# Mutating a minibinder against a Eubacteriales carbohydrate-binding protein

The target is a carbohydrate-binding protein from Eubacteriales.

Target sequence: MAKKSYDENGVLLSKKTLYSGDIIKVTYTGLLVQSGASGVFLHVGFGDKWENPSLIPMNYENGVFTADIEILNYKEFGICFKDTAENWDNNSGNNYVFSISKKPVKKETAKKKEGSTAEKTTKAKTKAKVKAKTI

Starting binder sequence: SLSNYRITLNLPPEDQPKSEEEREELKREVLRRAEEQGVKPGQEFEVTVRGERYLVRYRLLKNRVAFFARKLPPQ

A model of the two together, with the target as the first chain:
């Protein structure tokens, strides 16, 4: 099952809500690091069939590994980790799975200066507020 | 004893057992063999389950034992 957070596994993403086209940073301090790995690779796959797989060498600094990945147009993606000795951290075979959100329909930040001109008061009969101008 | 720890079994994607039943069987056999043979952390040992050979080793972590395994080529 997709999970929003795997902080307890030492797996962190730079964004909470993920959209296709995003470039995000994966930060890893989990099992392989705790086991003394000197090199870690990020393995990525998309969808329910692990499509567009890639294996990305991670950058190491001060006990932390990082790598950037591009989020592809799928409903979800999974990641796992491999060290230079071919040991894996794949969440006991379940992988670390994240949902990919659909982009909101051209929603802007709440902006007071929205010059809304036409307003579609379709069929809905409206209450007091609109009873003066709505039909 | 290793059985006093939370046990995890970690395999490459291509080496995953075909079912959860097989995974649990492999996990039990890996633990049993490691204890039976007195395997030390980092020491490699072989386990065979349902005709599949695995090369295994483990590390002791703060609150768990992590077994790392991979399939060996067929004989």
């Amino acid at each position: 099952m997709a999970k929003k957070s795997y902080d307890e596994n030492g797996v962190l993403l730079s964004k909470k809500t993920l959209y296709s086209g995003d470039i995000i940073k994966v930060t890893y301090t989990g099992l392989l690091v705790q086991s003394g790995a000197s090199g870690v690779f990020l393995h990525v796959g998309f969808g329910d069939k692990w499509e567009n797989p890639s294996l990305i060498p991670m950058n190491y600094e001060n006990g932390v590994f990082t790598a950037d990945i591009e989020i592809l147009n799928y409903k979800e993606f999974g990641i796992c980790f491999k060290d230079t000795a071919e040991n894996w951290d794949n969440n006991s075979g379940n992988n670390y799975v994240f949902s990919i959100s659909k982009k909101p329909v051209k929603k802007e930040t709440a902006k007071k200066k929205e010059g809304s001109t036409a307003e579609k008061t379709t069929k809905a009969k409206t209450k007091a507020k609109v009873k003066a101008k709505t039909i | 004893s290793l059985s006093n720890y939370r046990i995890t079994l970690n395999l490459p994607p291509e080496d995953q057992p075909k079912s959860e039943e097989e995974r649990e069987e492999l996990k039990r056999e890996v633990l049993r063999r490691a204890e039976e043979q007195g395997v030390k952390p980092g020491q490699e040992f072989e386990v065979t389950v349902r005709g599949e050979r695995y090369l295994v080793r483990y590390r002791l972590l703060k609150n768990r034992v992590a077994f790392f395994a991979r399939k060996l080529p067929p004989q």

All structures and binding outcomes here are computed predictions, not measurements.

## L11W

Would ordering L11W give me a better binder than the starting design? No, it is predicted to be worse.

Binder Leu11 sits in a loop, where its backbone hydrogen-bonds to target Asn90. With tryptophan there, the mutant cannot be placed reliably on the target. Although the bond uses the backbone, a bulky ring may disturb the loop that positions it. The starting design remains the current lead.

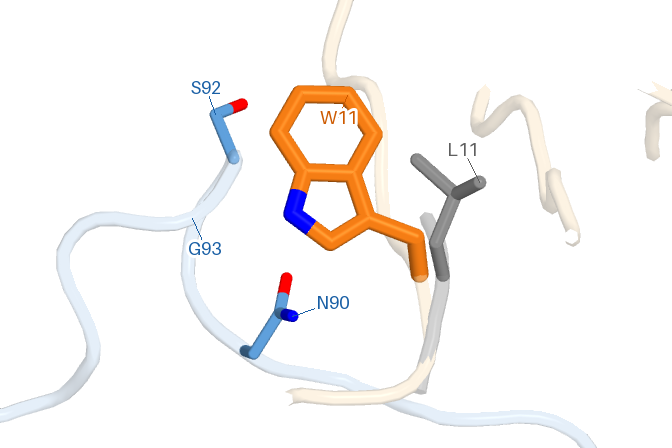
L11W is shown with the old side chain in gray, the new one in orange, and target Asn90, Ser92 and Gly93 in blue. These views use one predicted model apiece and draw its polar contacts as dashes; only those that persist from model to model count as bonds in the text.

## T8S and L11Y

What do T8S and L11Y do to the interaction with the target? They are predicted to loosen it.

Binder Thr8, on the first strand, only grazes target Ser92, while binder Leu11 supplies the backbone bond to target Asn90. The mutant has no dependable bound arrangement. Another ring at position 11 is a plausible cause, but the two effects cannot be separated. Neither mutation is kept.

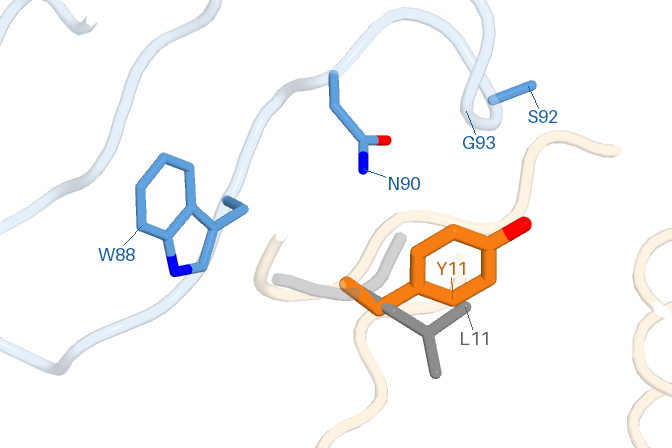
L11Y is shown with target Trp88, Asn90, Ser92 and Gly93.

## K27R and F68I

Is the mutant with K27R and F68I a poorer binder than the current lead? No, it is predicted to be far better.

On the binder's fourth strand, Phe68 lies against target Leu31, Leu32, Asn87 and Trp88; the smaller Ile68 keeps only Leu31 and Asn87. In the binder's first helix, Lys27 has no lasting contact, whereas Arg27 brushes target Ser92.

Elsewhere, the backbone of binder Leu9 gains a hydrogen bond to target Ser92, and binder Asn10 gains bonds to the backbone of target Asn90 and Asn91. Binder Arg59 loses its bond to the backbone of target Ser35. A smaller residue at 68 may let the first strand settle against the target loop, though this mutant isolates neither change. Both mutations enter the current lead.

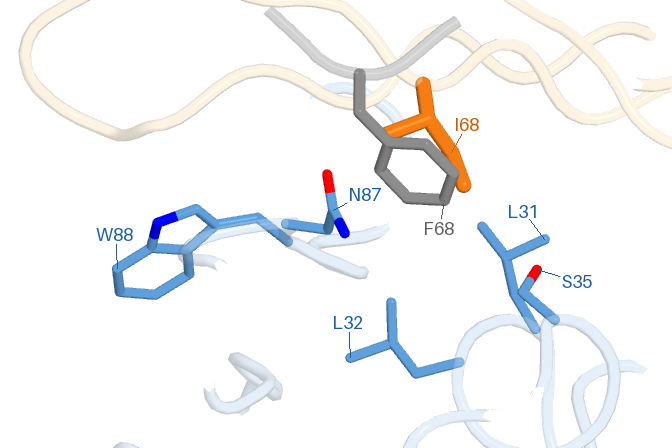
F68I is shown with target Leu31, Leu32, Ser35, Asn87 and Trp88.

## N10Y and R64L

Could N10Y and R64L give the binder a tighter hold on the target? No, the modelled hold is much looser.

Binder Asn10 rests against target Asp89 and bonds to the backbone of target Asn90 and Asn91. Binder Arg64, on the fourth strand, bonds to the backbone of target Glu8 and leans on target Asn9. Leucine cannot make side-chain hydrogen bonds, and tyrosine puts its polar group much farther out than asparagine does. Either change could explain why no clear binding mode emerges, and both are discarded.

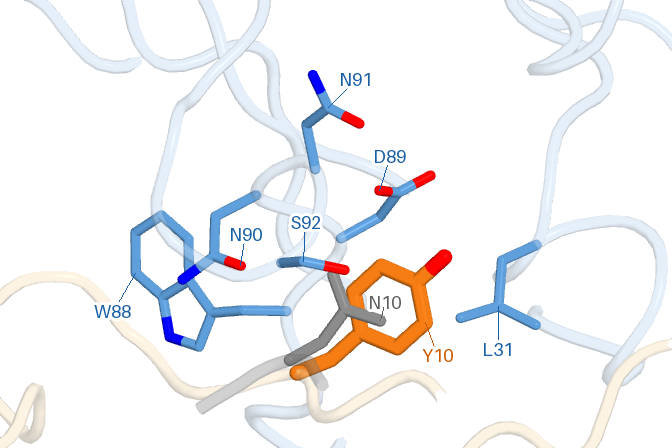
N10Y is shown with target Leu31, Trp88, Asp89, Asn90, Asn91 and Ser92.

## R59V

Is the R59V mutant a weaker or stronger partner for the target? Much stronger, according to the prediction.

Arg59, on the binder's third strand, contacts target Leu31 and Ser35 and, in the current lead, hydrogen-bonds to the backbone of target Gln34. Val59 retains only the Leu31 contact, so added contacts do not explain the gain. Valine favors strands and suits a nonpolar neighbor, and it may avoid the cost of confining a flexible, charged side chain. R59V joins the current lead.

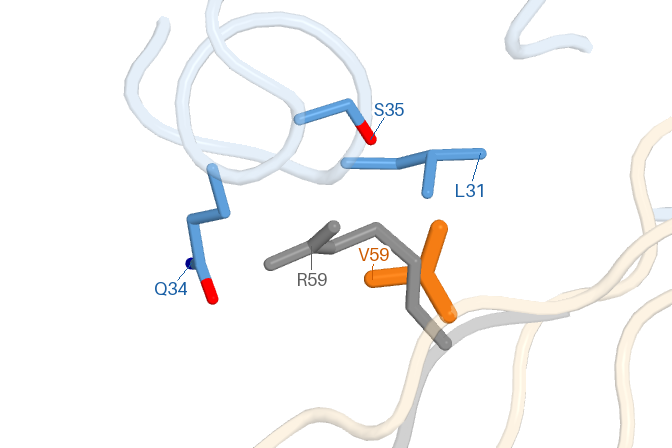
R59V is shown with target Leu31, Gln34 and Ser35.

## P12A

Following P12A, how does the binder compare with the current lead? It is expected to bind far worse.

In the binder's loop, Pro12 sits against target Trp88, which Ala12 hardly reaches. Proline rings pair well with aromatic faces and stiffen the backbone, so alanine probably gives up both fit and rigidity. Proline stays.

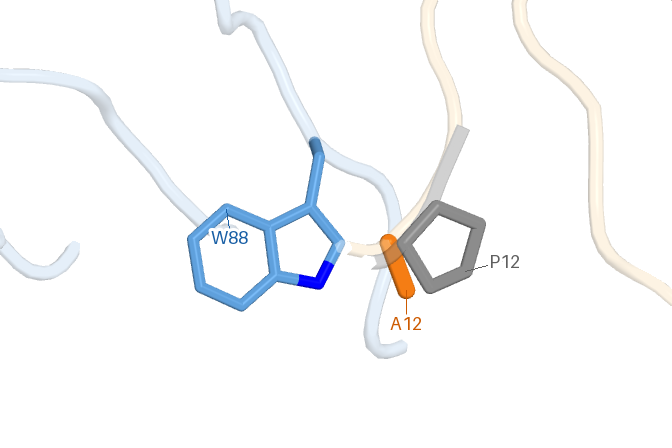
P12A is shown with target Trp88.

## L11F

Would ordering L11F give me a better binder than I have now? No, the prediction is for a much worse one.

Binder Leu11 bonds through its backbone to target Asn90, but the mutant's position on the target is uncertain. Phenylalanine is hydrophobic like leucine, so this result, together with L11W, suggests that size and shape matter here. Leucine is retained.

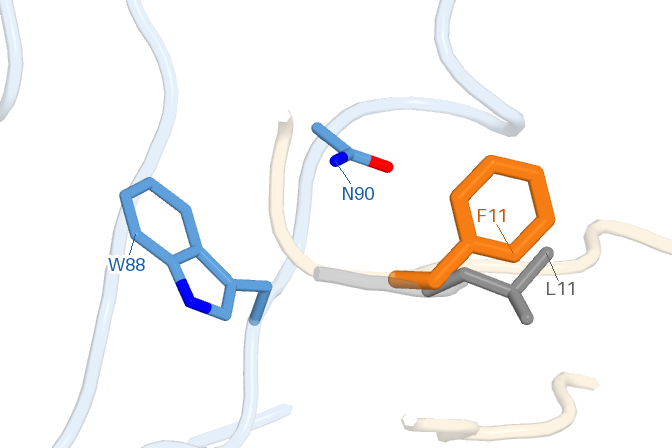
L11F is shown with target Trp88 and Asn90.

## N10M and P13I

What happens to the interaction with N10M and P13I? It loosens greatly in the prediction.

Methionine lacks the amide with which binder Asn10 bonds to the backbone of target Asn90 and Asn91. Isoleucine replaces the ring that binder Pro13, in the loop, lays against target Trp88. No trustworthy complex results, and either loss might be responsible. The current lead is unchanged.

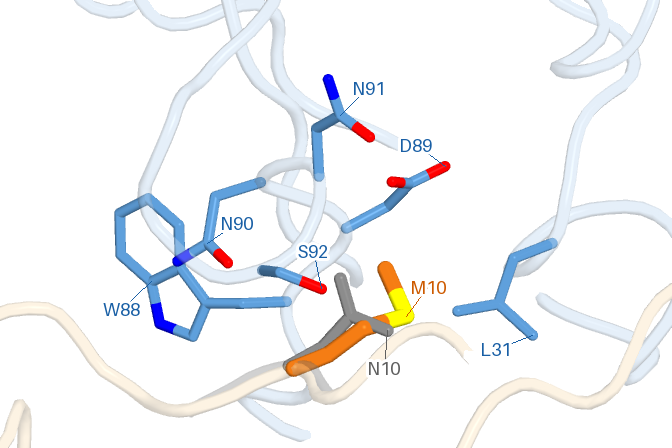
N10M, overlaid on the earlier design's pose, is shown with target Leu31 and Trp88 through Ser92.

## N10Q

Is the N10Q mutant a poorer binder than the current lead? Yes, it is computed to be far poorer.

Glutamine keeps the amide of binder Asn10 but extends it by a carbon, and even this leaves the binding mode unresolved. The fit against target Asp89 and the bonds to the backbone of target Asn90 and Asn91 seem to require asparagine's shorter reach. The mutation is dropped.

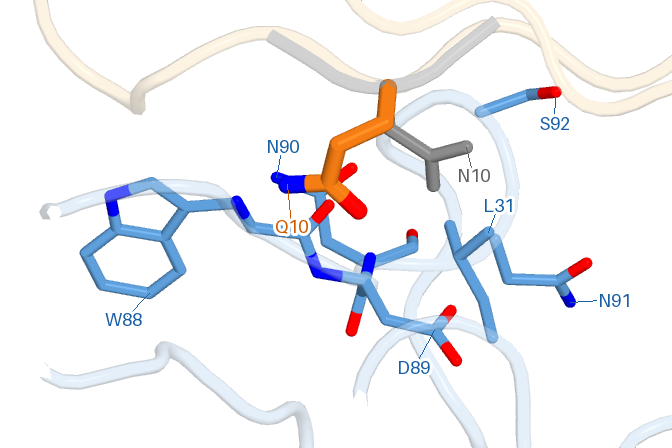
N10Q, overlaid on the earlier design's pose, is shown with target Leu31 and Trp88 through Ser92.

## L9A

Could L9A tighten the binder's hold? No, a much looser hold is predicted.

Leu9, on the binder's first strand, hydrogen-bonds through its backbone to target Ser92. Ala9 keeps that bond and adds a backbone-to-backbone bond with the same residue, so the contacts do not explain the decline. Perhaps the leucine side chain supports the binder's own fold. It stays in place.

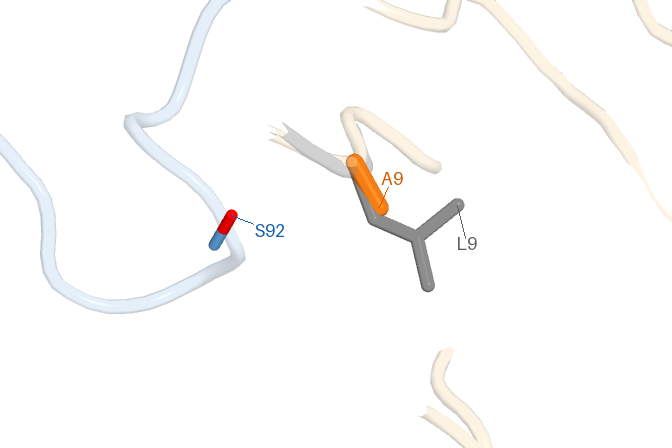
L9A is shown with target Ser92.

## Q16S

Does Q16S make a weaker or stronger partner for the target? Weaker, it appears from the prediction.

Gln16, in the binder's loop, lightly touches target Asn90, Ser92 and Gly93. Ser16 makes no consistent contact, presumably because it is too short to reach them. The mutation is not kept.

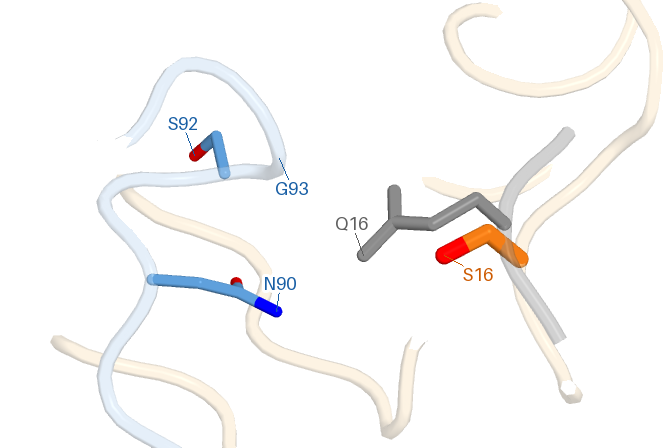
Q16S is shown with target Asn90, Ser92 and Gly93.

## L9Y and L11N

After L9Y and L11N, how does binding compare with that of the current lead? It is modelled as far worse.

The backbones of binder Leu9 and Leu11 bond to target Ser92 and Asn90, respectively. With a large ring at one position and a small polar group at the other, the mutant finds no convincing placement. Either could unsettle this stretch of backbone, and both leucines remain.

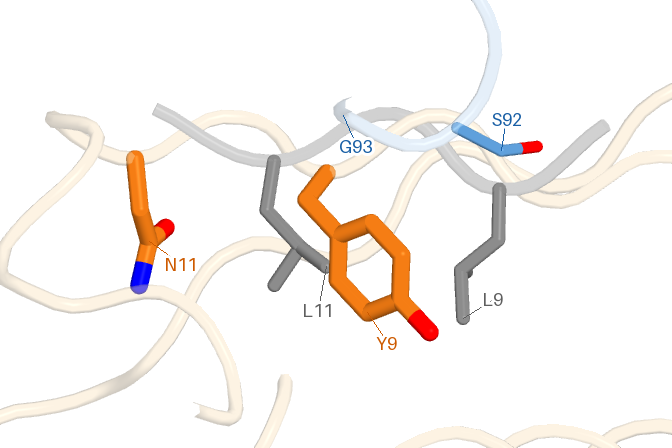
The L9Y and L11N mutant, overlaid on the earlier design's pose, is shown with target Ser92 and Gly93.

## I68F

Would ordering I68F improve on the binder I have now? No, it is predicted to be far worse.

Restoring binder Phe68 keeps the contacts with target Leu31 and Asn87 and adds target Leu32. The losses lie on the binder's first strand: Arg6 loses its salt bridge with target Glu8, Leu9 its backbone bond to target Ser92, and Asn10 its contact with target Asp89.

Because binder Arg27 is still present, this reversal isolates the value of isoleucine. The larger ring may gain local contact at the cost of shifting the rest of the interface. Ile68 stays.

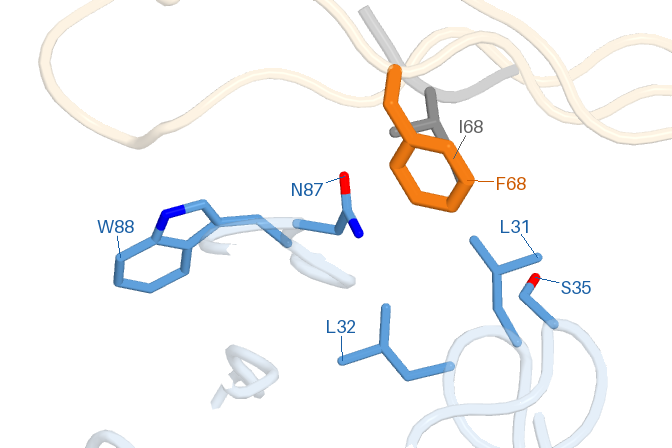
I68F is shown with target Leu31, Leu32, Ser35, Asn87 and Trp88.

## Q16F

What does Q16F do to the interaction with the target? It is predicted to tighten it.

Where binder Gln16 only skims target Asn90, Ser92 and Gly93, Phe16 rests firmly against them. Serine and glycine leave the backbone accessible, which may give a flat ring a good surface to cover. That apparently outweighs the loss of a hydrogen bond from Arg23, in the binder's helix, to the backbone of target Ser92. Q16F joins the current lead.

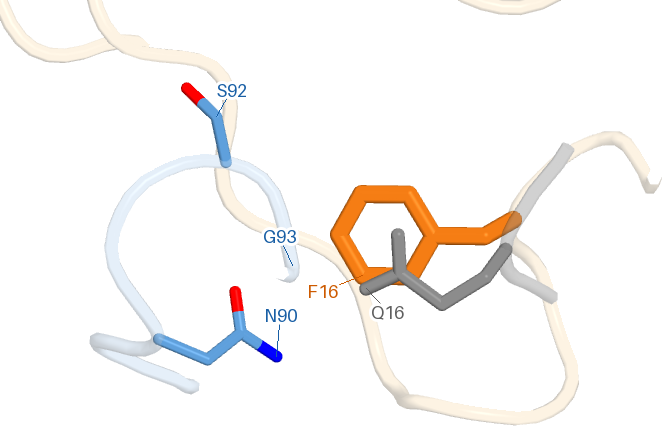
Q16F is shown with target Asn90, Ser92 and Gly93.

## P12Y

Is the P12Y mutant a poorer binder than the current lead? Yes, it is expected to be much poorer.

Binder Pro12 nestles against target Trp88. Tyrosine could in principle stack on tryptophan, yet the mutant cannot be positioned with confidence. Since alanine also fares badly, proline's particular shape and backbone constraint probably matter. It is retained.

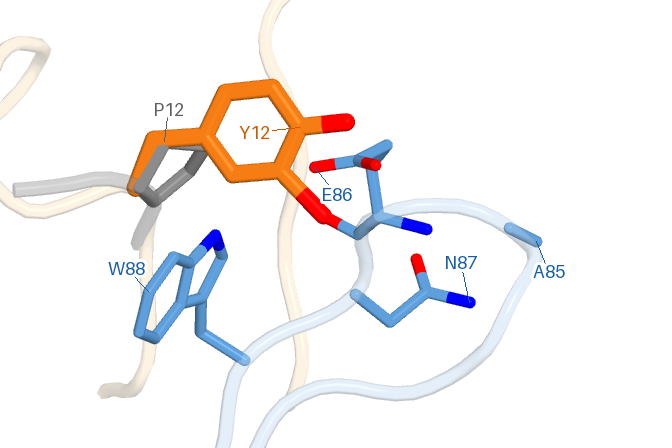
P12Y is shown with target Ala85, Glu86, Asn87 and Trp88.

## I7A

Could I7A give the binder a tighter hold? No, the predicted hold stays similar.

On the binder's first strand, Ile7 and Ala7 alike make only glancing contact with target Ser92. Binder Val59, Leu61 and Arg64 gain contacts with target Ser35, Leu31 and Glu8, respectively, with no net benefit. Position 7 seems peripheral, and the current lead keeps isoleucine.

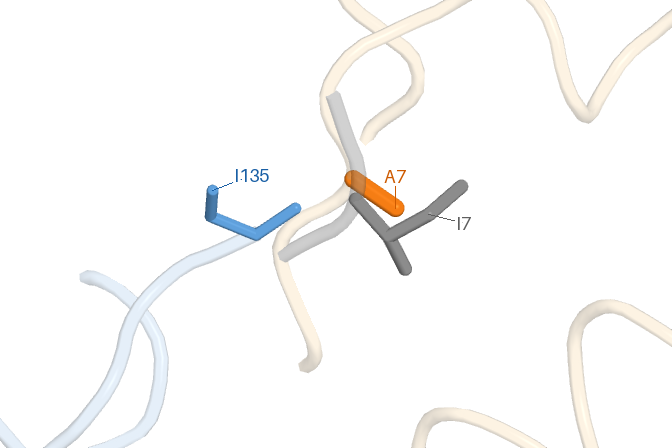
I7A is shown with target Ile135.

## L11Y

Is the mutant with L11Y alone a weaker or stronger partner? Much weaker, by the prediction.

The backbone bond from binder Leu11 to target Asn90 again gives way to an ill-defined complex. With no accompanying T8S, the effect belongs to tyrosine, which supports the inference that this loop position accommodates aromatic rings poorly. Leucine stays.

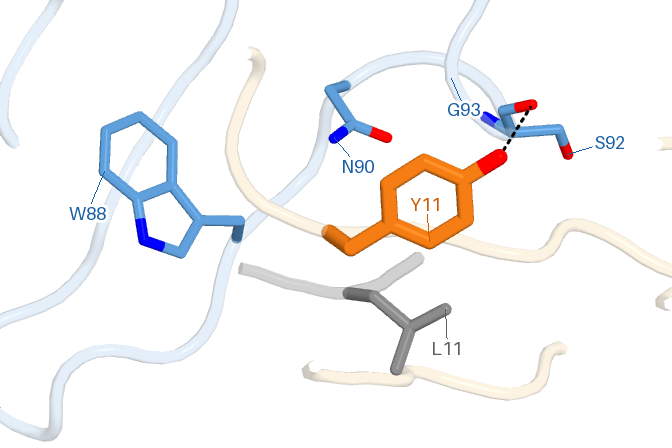
L11Y is shown with target Trp88, Asn90, Ser92 and Gly93.

## I68N

Following I68N, how does the binder compare with the current lead? Its computed binding is far worse.

Binder Ile68 fits against target Leu31 and Asn87, whereas the asparagine mutant has no reliable bound position. Asparagine is compact but polar, and likely a poor neighbor for leucine. Taken with phenylalanine, it suggests that the site needs both moderate size and nonpolar character. The mutation is discarded.

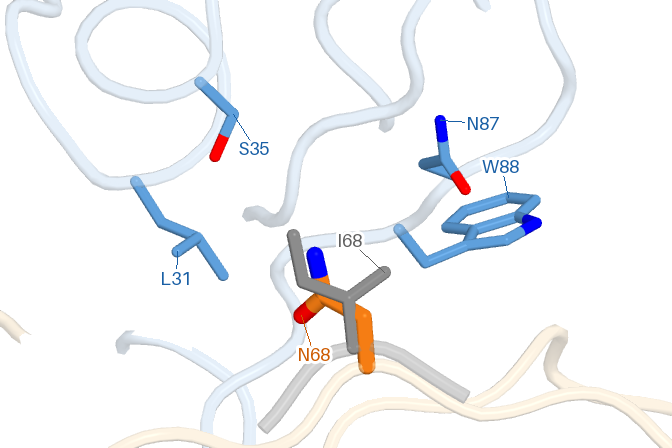
I68N is shown with target Leu31, Ser35, Asn87 and Trp88.

## Q16F, K27R, R59V and F68I together

The best design overall carries Q16F, K27R, R59V and F68I. It is predicted to bind far better than the starting design, with a confidently modelled interface.

Final sequence: SLSNYRITLNLPPEDFPKSEEEREELRREVLRRAEEQGVKPGQEFEVTVRGERYLVRYVLLKNRVAFIARKLPPQ

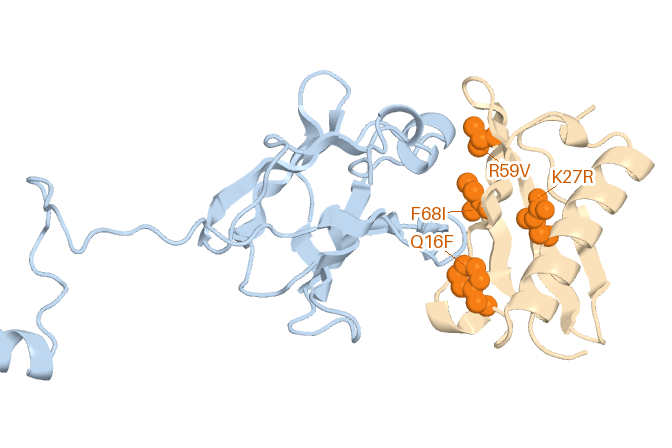
The whole final complex is shown with the target in pale blue, the binder in pale orange, and the side chains that differ from the start as orange spheres.

What does this target want from a binder? Along target Trp88 to Gly93, the predictions favor a precisely shaped strand and loop. Binder Leu9 and Leu11 offer backbone hydrogen bonds to target Ser92 and Asn90, and the short amide of binder Asn10 bonds to the backbone of target Asn90 and Asn91. Binder Pro12 and Pro13 meet target Trp88, while an aromatic ring at binder position 16 covers target Asn90, Ser92 and Gly93.

Around target Leu31, they favor compact nonpolar side chains. Binder Val59, Ala66 and Ile68 all contact it, with Ile68 also reaching target Asn87 and binder Leu61 resting on target Gln34. Binder Leu61 and Ala66 are never varied, and Pro13 and Arg27 are never tested alone, so their individual value is less certain.

In the binder, the predictions argue against aromatic rings at 11, lengthening Asn10, replacing Pro12, shortening the side chains at 9 or 16, arginine at 59, and phenylalanine or asparagine at 68.